The target is a catechol 2,3-dioxygenase-like lactoylglutathione lyase family enzyme from Actinomycetota.

Target sequence, possibly one domain of the protein: MPLRTTKHWFGVVLDCPDAPALADFYERLLGWRVFTRTPEWATLAPSADRGYNLAFATEPNYERPVWPSEPGRQGMMLHLDLEVDDLDVAVAYALSCGAEEATFQPQSDVCVMLDPAGHPFCLYLDPADEDAEKDGADPEKAQDPSSS

Starting nanobody (VHH), numbered sequentially along the chain: QVQLVESGGGLVQPGGSLRLSCAASGFTFDDDDINAVGWFRQAPGQGLEAVAAIFAIGRKTYYADSVKGRFTISRDNSKNTLYLQMNSLRAEDTAVYYCAAGGVFDVEETDEIDYWGQGTLVTVSS

Folding the sequences together gives this model.
Amino acid sequence: MPLRTTKHWFGVVLDCPDAPALADFYERLLGWRVFTRTPEWATLAPSADRGYNLAFATEPNYERPVWPSEPGRQGMMLHLDLEVDDLDVAVAYALSCGAEEATFQPQSDVCVMLDPAGHPFCLYLDPADEDAEKDGADPEKAQDPSSS
Amino acid sequence: QVQLVESGGGLVQPGGSLRLSCAASGFTFDDDDINAVGWFRQAPGQGLEAVAAIFAIGRKTYYADSVKGRFTISRDNSKNTLYLQMNSLRAEDTAVYYCAAGGVFDVEETDEIDYWGQGTLVTVSS
Repeated sequence: MPLRTTKHWFGVVLDCPDAPALADFYERLLGWRVFTRTPEWATLAPSADRGYNLAFATEPNYERPVWPSEPGRQGMMLHLDLEVDDLDVAVAYALSCGAEEATFQPQSDVCVMLDPAGHPFCLYLDPADEDAEKDGADPEKAQDPSSS
Repeated sequence: QVQLVESGGGLVQPGGSLRLSCAASGFTFDDDDINAVGWFRQAPGQGLEAVAAIFAIGRKTYYADSVKGRFTISRDNSKNTLYLQMNSLRAEDTAVYYCAAGGVFDVEETDEIDYWGQGTLVTVSS
């Protein structure tokens, strides 16, 4: 029998230098509820109902991942994907929360962001939204979808 | 009606041990609505300090730096009871100890913690 059902928690834990601080960033970014907040550990979820959560663990030996990966450097092992309605609006909002844009942007319909701990996360449009295809040039260039 | 009742406090010499208990009624510690159960303390003339907690999400345990290695939090769901085993007690552990539980547990912002016990006094004195 599969380990996960709708009645069980599914969670992703991000290592970081300061769990409360990173939790505060994602609380602003996602609008989710904080359920746990200590110096070592914090959790967010959309609701108290069992489902999924995002958690943060303070790692004393934390090192910021390098993306794109480089030999001999700590790379990312995963990233978050966040579907949004308007890419330019979402990027501006993420920046206002304390995110950075990554310098390398390999896709035109996606924007790669870095959270304050350096974890990459992607903002992307629902493929079924208005213009299903952009030119496919540069994700940063989805600043005004109507002008594409 | 939700109720948390602490017991096991008392007078003990430095270096001694005590075990606190907190019995819950009106809910169970393993209810889906309960993410955290734990202990706070308040020493004379001091504010509330989080001592230890158990979190359901992620199955994590918290201890204040001042008690790590000396105190152990545990629970027995069949008895609906939370425990705090306190070893190697020091004079600075003298406080009223409160049991607490809820869906939200922020060690620095206690206003959102749903349920509190009445407290039990622990005095560590030679």

All structures and binding effects here are computed predictions, not experimental measurements.

Round 1. What do the binder edits K60P, V104F, F105W and D106T do to the starting design, our initial reference?

Prediction: The modelled interaction gets weaker, and the reference stays. In the reference, binder K60 in CDR2 lies against target W41. In CDR3, V104 grazes the target, F105 forms backbone hydrogen bonds with target F35 and R37, and D106 rests against R37. The variant has no reliable placement, so its contacts are unknown and no single edit can be blamed.

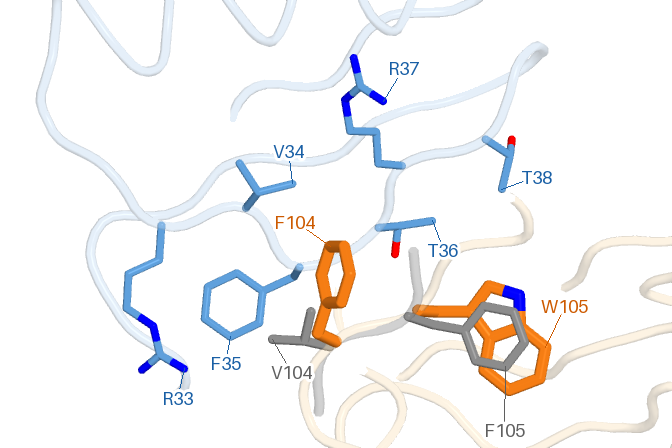
Binder edits F105W and V104F beside target residues R33 to T38, with old side chains gray, new ones orange and target residues blue. In every panel, a dashed line is a polar contact in that particular model; a bond that most other predictions lack is treated as absent in the text.

Round 2. How does the binder fare with I57W, K60L, G103N and V104L?

Prediction: Computed binding goes down sharply, and the edits are dropped. Binder I57 normally nestles among target W9, F35, T43 and N53, while G103 only brushes F35. Tryptophan may be too bulky at 57, and leucine at 60 removes a charge beside target W41. Without a dependable model of this complex, both explanations are inferences.

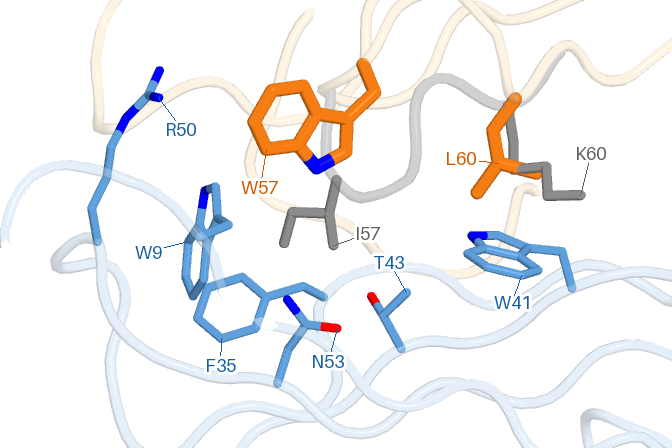
I57W and K60L, overlaid on the reference pose, with target W9, F35, W41, T43 and N53.

Round 3. What happens with K60I and D106N?

Prediction: This variant comes out far behind in the prediction and is set aside. Binder K60 loses its positive charge beside the aromatic target W41, and binder D106 loses its negative charge beside target R37. Asparagine is close to aspartate in size, so charge is a plausible factor, but the model finds no convincing arrangement in which to check this.

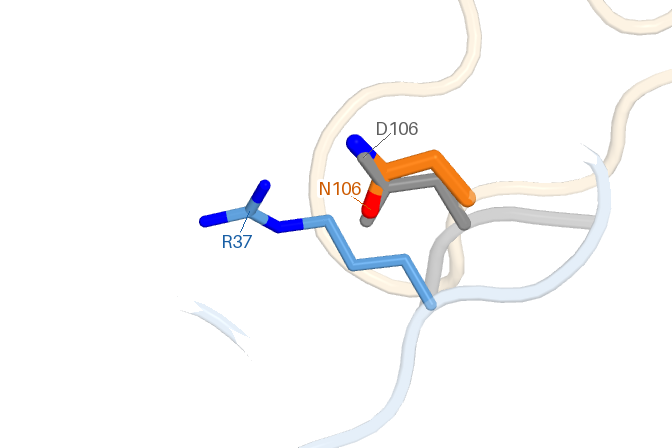
Binder edit D106N next to target R37.

Round 4. What if D106N is paired with Y62G?

Prediction: The result is expected to be a much weaker binder, so the starting design remains the reference. There, the ring of binder Y62 leans on target T38. Glycine removes that ring, while D106N again neutralizes a neighbor of target R37. Either loss could matter, and where this variant would sit is uncertain.

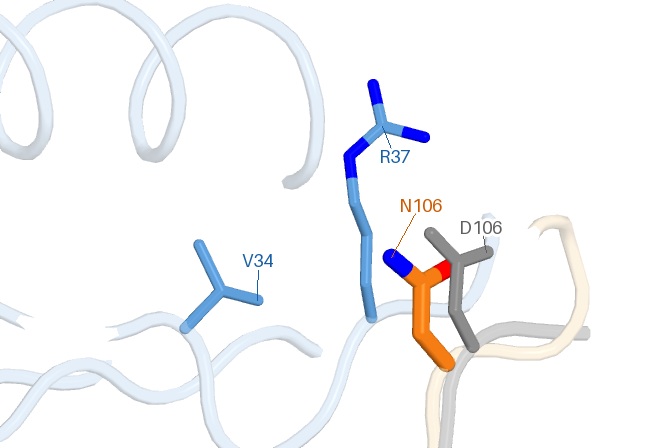
Binder edit D106N with target V34 and R37.

Round 5. What follows from F55L and V104F?

Prediction: The modelled interaction gets stronger, and this design becomes the reference. At binder position 55, leucine keeps phenylalanine's contacts with target T36 and W41 but gives up T38. Binder V104 only skimmed target R33, V34 and F35, whereas F104 presses against R33 and F35. An aromatic ring suits both arginine's flat charged group and another ring.

Elsewhere, binder Y62 reaches target P39, and binder E112 gains a salt bridge to target R33. Binder N35 loses its hydrogen bonds to target F35 and T36, and binder I57 loses contact with F35. The new interactions appear to outweigh these losses, though neither edit can be credited alone.

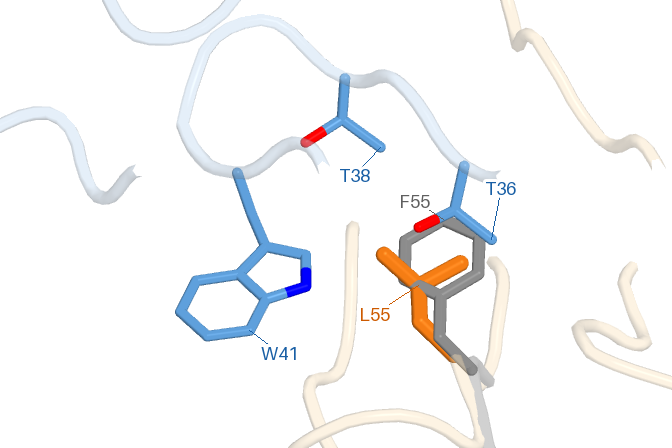
Binder edit F55L beside target T36, T38 and W41.

Round 6. How do L55F and K60I compare with the new reference?

Prediction: They come out behind in the prediction and are not kept. The restored binder F55 touches target T36 and T38 but lacks leucine's contact with W41. Binder I60 still meets W41, now without a charge. Binder N35 regains its hydrogen bond to target T36, and binder I57 and F104 add contacts with target F35 and V34, respectively, while binder Y62 leaves target P39. These mixed changes do not clearly explain the result.

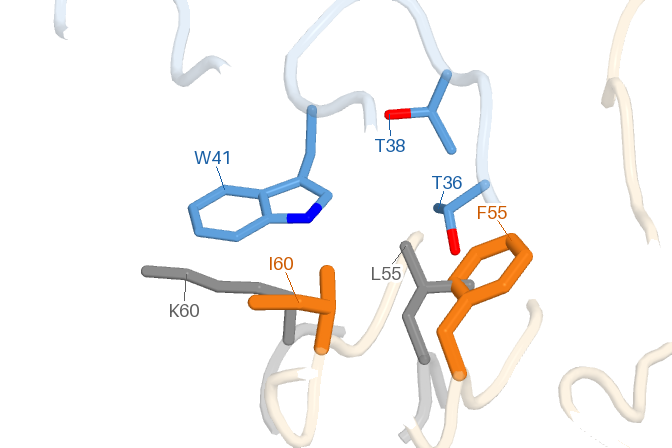
L55F and K60I on the binder, facing target T36, T38 and W41.

Round 7. What is the effect of G103Y with F104V?

Prediction: Computed binding drops steeply, leaving the reference unchanged. Valine removes the binder ring that lay against target R33 and F35. Tyrosine adds a large side chain where glycine scarcely reached F35. Lost packing, crowding or an altered loop shape could be responsible, but the variant cannot be positioned with confidence.

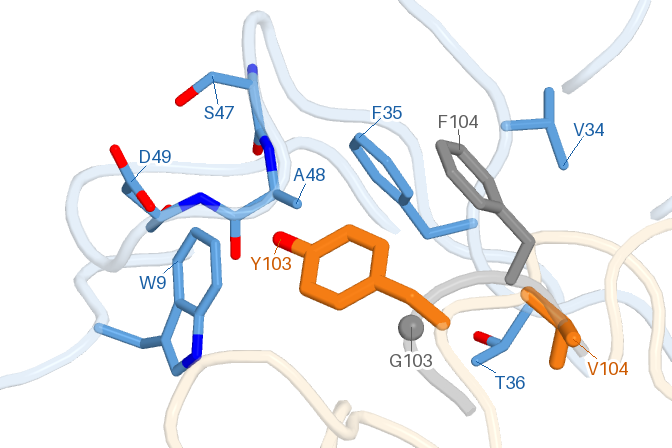
G103Y and F104V, superimposed on the reference pose, near target W9, V34 to T36 and S47 to D49.

Round 8. Where do G58Q, K60P, F105W and D106T take the design?

Prediction: The modelled interaction gets much weaker, and none of the edits carries forward. In the reference, binder G58 and K60 sit by target W41, and binder D106 forms a salt bridge with target R37 that threonine cannot make. Proline could also distort CDR2, and tryptophan could disturb the backbone pairing at binder position 105. No trustworthy complex emerges to separate these possibilities.

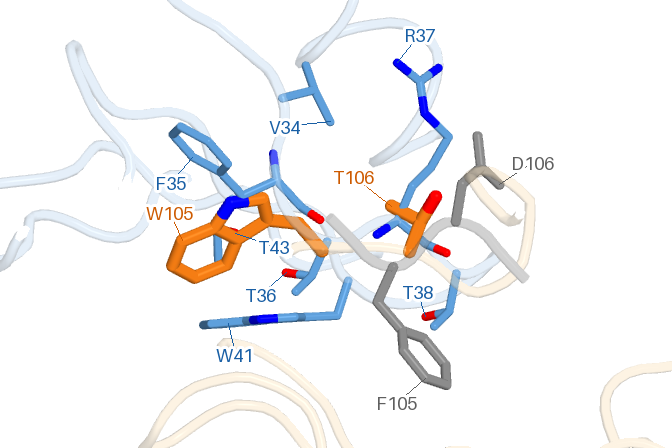
F105W and D106T, laid onto the reference pose, with target V34 to T38, W41 and T43.

Round 9. What comes of L55E, G103E, E108Q and E112D?

Prediction: This is expected to be a far weaker binder, and the reference holds. L55E puts a charge where leucine contacts target T36 and W41, and shielding that charge from water may be costly. E112D shortens the binder's reach toward target R33. Binder G103 and E108 had only glancing contacts, with target F35 and P39. The variant's own contacts are unresolved.

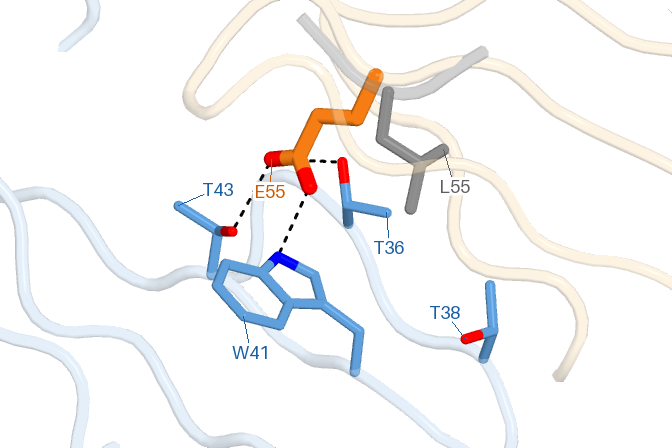
Binder edit L55E among target T36, T38, W41 and T43.

Round 10. How does the design respond to G103E and E109D?

Prediction: Computed binding goes up, and both edits enter the reference. Binder E103 lightly touches target F35, as glycine did, and also A48. Binder position 109 has no lasting target contact before or after. The clearer changes lie elsewhere: binder E108 settles against target R37 in a salt bridge, and binder Y62 extends to target E40. The edits may act indirectly by adjusting CDR3. Glutamate is evidently tolerated at 103, which points to the other edits in round 9.

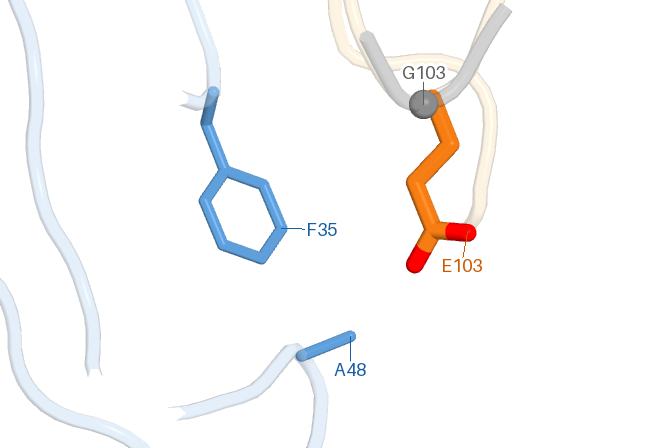
Binder edit G103E near target F35 and A48.

Round 11. What do D32Y, K60M, F104I and D106F bring?

Prediction: The variant falls far behind in the prediction and is discarded. Binder F106 spreads across target V34, F35, T36 and R37 but forfeits aspartate's salt bridge. Binder I104 retains target F35 and loses R33, while M60 stays against target W41 without a charge. Binder Y32 lies more closely against target K7 than aspartate did.

Binder N35 and L55 also gain contact with target F35 and T36, respectively, and binder Y62 loses target E40. The added packing apparently cannot replace the lost interactions involving charged residues.

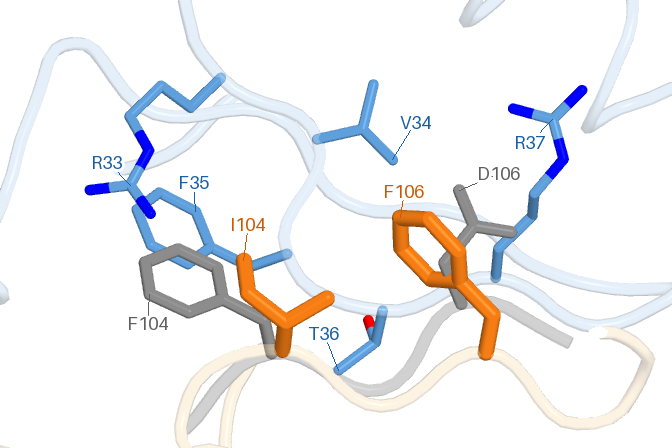
D106F and F104I on the binder, alongside target R33 to R37.

Round 12. What changes with binder edits V37T, A56K, K60R and D111E?

Prediction: This design is expected to be a stronger binder and takes over as the reference. Binder R60 rests against target W41, as lysine did. Arginine keeps the positive charge and offers a flat group that can stack on tryptophan, which may help. Binder positions 37, 56 and 111 make no persistent target contact before or after, so the contacts alone do not explain the gain.

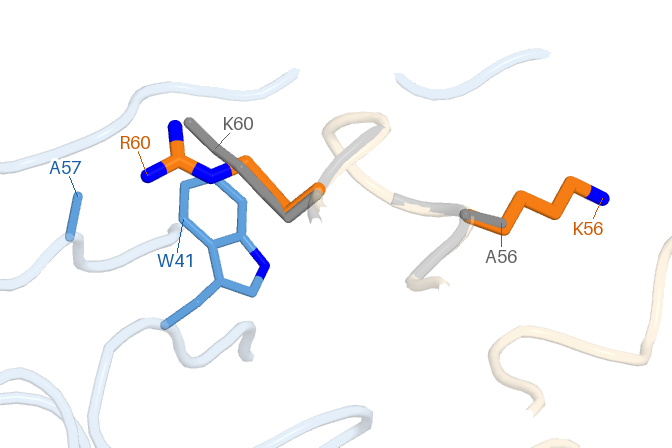
Binder edits K60R and A56K with target W41 and A57.

Round 13. What happens when G58D accompanies F105E?

Prediction: Computed binding goes down a long way, and neither edit is retained. Binder G58 sits at the edge of target W41, and binder F105 pairs with the backbone of target F35 and R37. Glutamate can in principle make the same backbone bonds, so the ring may help hold the loop in shape. Aspartate at 58 could also hinder CDR2. The model offers no credible bound structure.

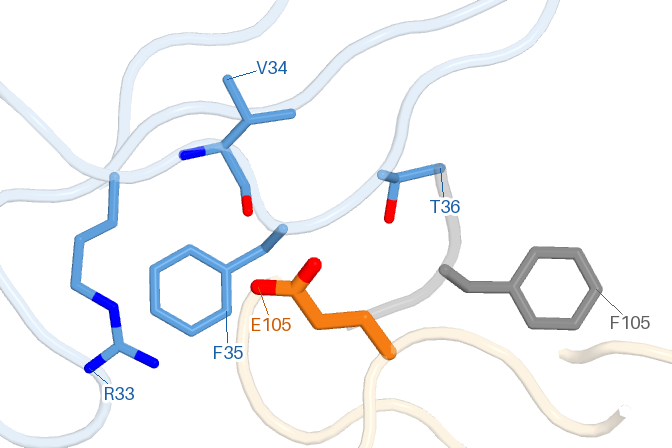
Binder edit F105E beside target R33, V34, F35 and T36.

Round 14. How do Y62K and D106P affect the design?

Prediction: The modelled interaction becomes far weaker, so the reference stands. Lysine replaces the binder ring that spans target T38, P39 and E40. Proline removes the salt bridge to target R37 and constrains the backbone between binder F105 and V107, both hydrogen bonded to the target strand. Either edit could explain why no clear binding position is found.

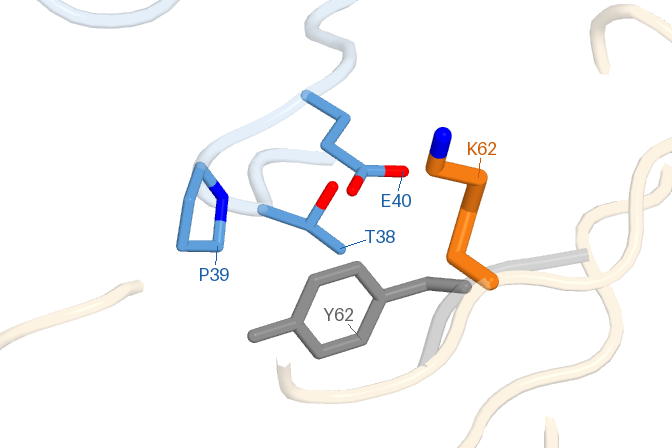
Y62K, placed on the reference pose, with target T38, P39 and E40.

Round 15. What is the outcome of binder edits N35T and F105R?

Prediction: The pair lands far behind in the prediction and is left out. Binder N35 has only marginal contact with target W9, F35 and T36, whereas binder F105 belongs to the backbone pairing. Arginine might unsettle that pairing or be repelled by nearby target R33. The variant's placement is unreliable, and N35T may contribute too.

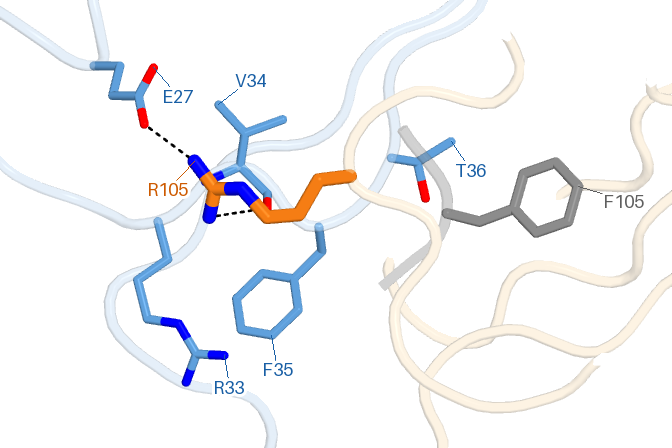
Binder edit F105R with target E27 and R33 to T36.

Round 16. What results from R60L, Y62N, F105G and E108W?

Prediction: A much weaker binder is expected, and the reference is kept. The edits remove the binder's positive charge at target W41, its ring over target T38 to E40, and the E108 salt bridge to target R37. Glycine at 105 may also loosen the paired backbone. With no well-defined complex, these effects cannot be told apart.

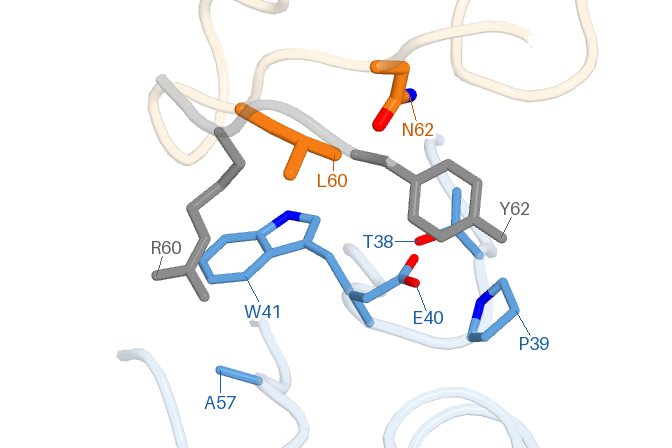
Binder edits Y62N and R60L with target T38 to W41 and A57.

The best design overall comes from round 12 and carries V37T, F55L, A56K, K60R, G103E, V104F, E109D and D111E. It comes out far ahead of the start in the prediction, with moderate confidence in its modelled interface.

Final sequence: QVQLVESGGGLVQPGGSLRLSCAASGFTFDDDDINATGWFRQAPGQGLEAVAAILKIGRRTYYADSVKGRFTISRDNSKNTLYLQMNSLRAEDTAVYYCAAGEFFDVEDTEEIDYWGQGTLVTVSS

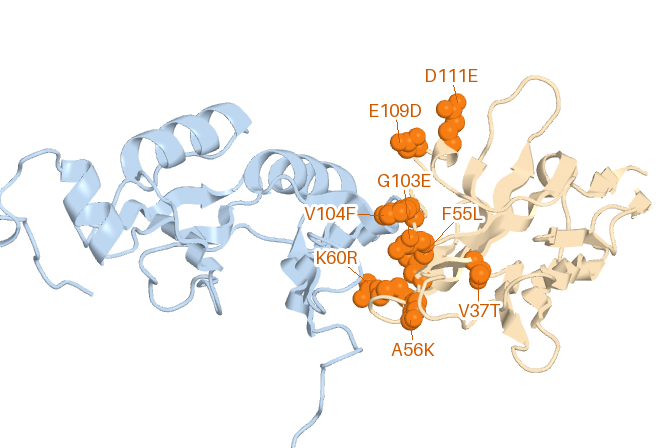
The whole final complex, with the target pale blue, the binder pale orange and side chains that differ from the start as orange spheres.

For this target, the predictions favor a CDR3 that pairs with the target strand at F35 and R37 through the backbones of binder F105 and V107. Around that pairing, they favor phenylalanine at binder position 104, against target R33 and F35, and acidic side chains facing the arginines: binder D106 and E108 for target R37, and binder E112 for target R33.

In CDR2, they favor medium-sized hydrophobic residues, with L55 against target W41 and I57 against target W9 and T43. They also favor a positive side chain at binder position 60 beside W41, and tyrosine at 62 across target T38 to E40. Binder framework residue K68 adds a salt bridge to target E40.

The predictions argue against replacing binder F105 or Y62, removing the charge at 60 or 106, or trading a salt bridge for more hydrophobic contact. Every variant that does so has lower computed binding, although the edits always come in groups, so each preference remains an inference.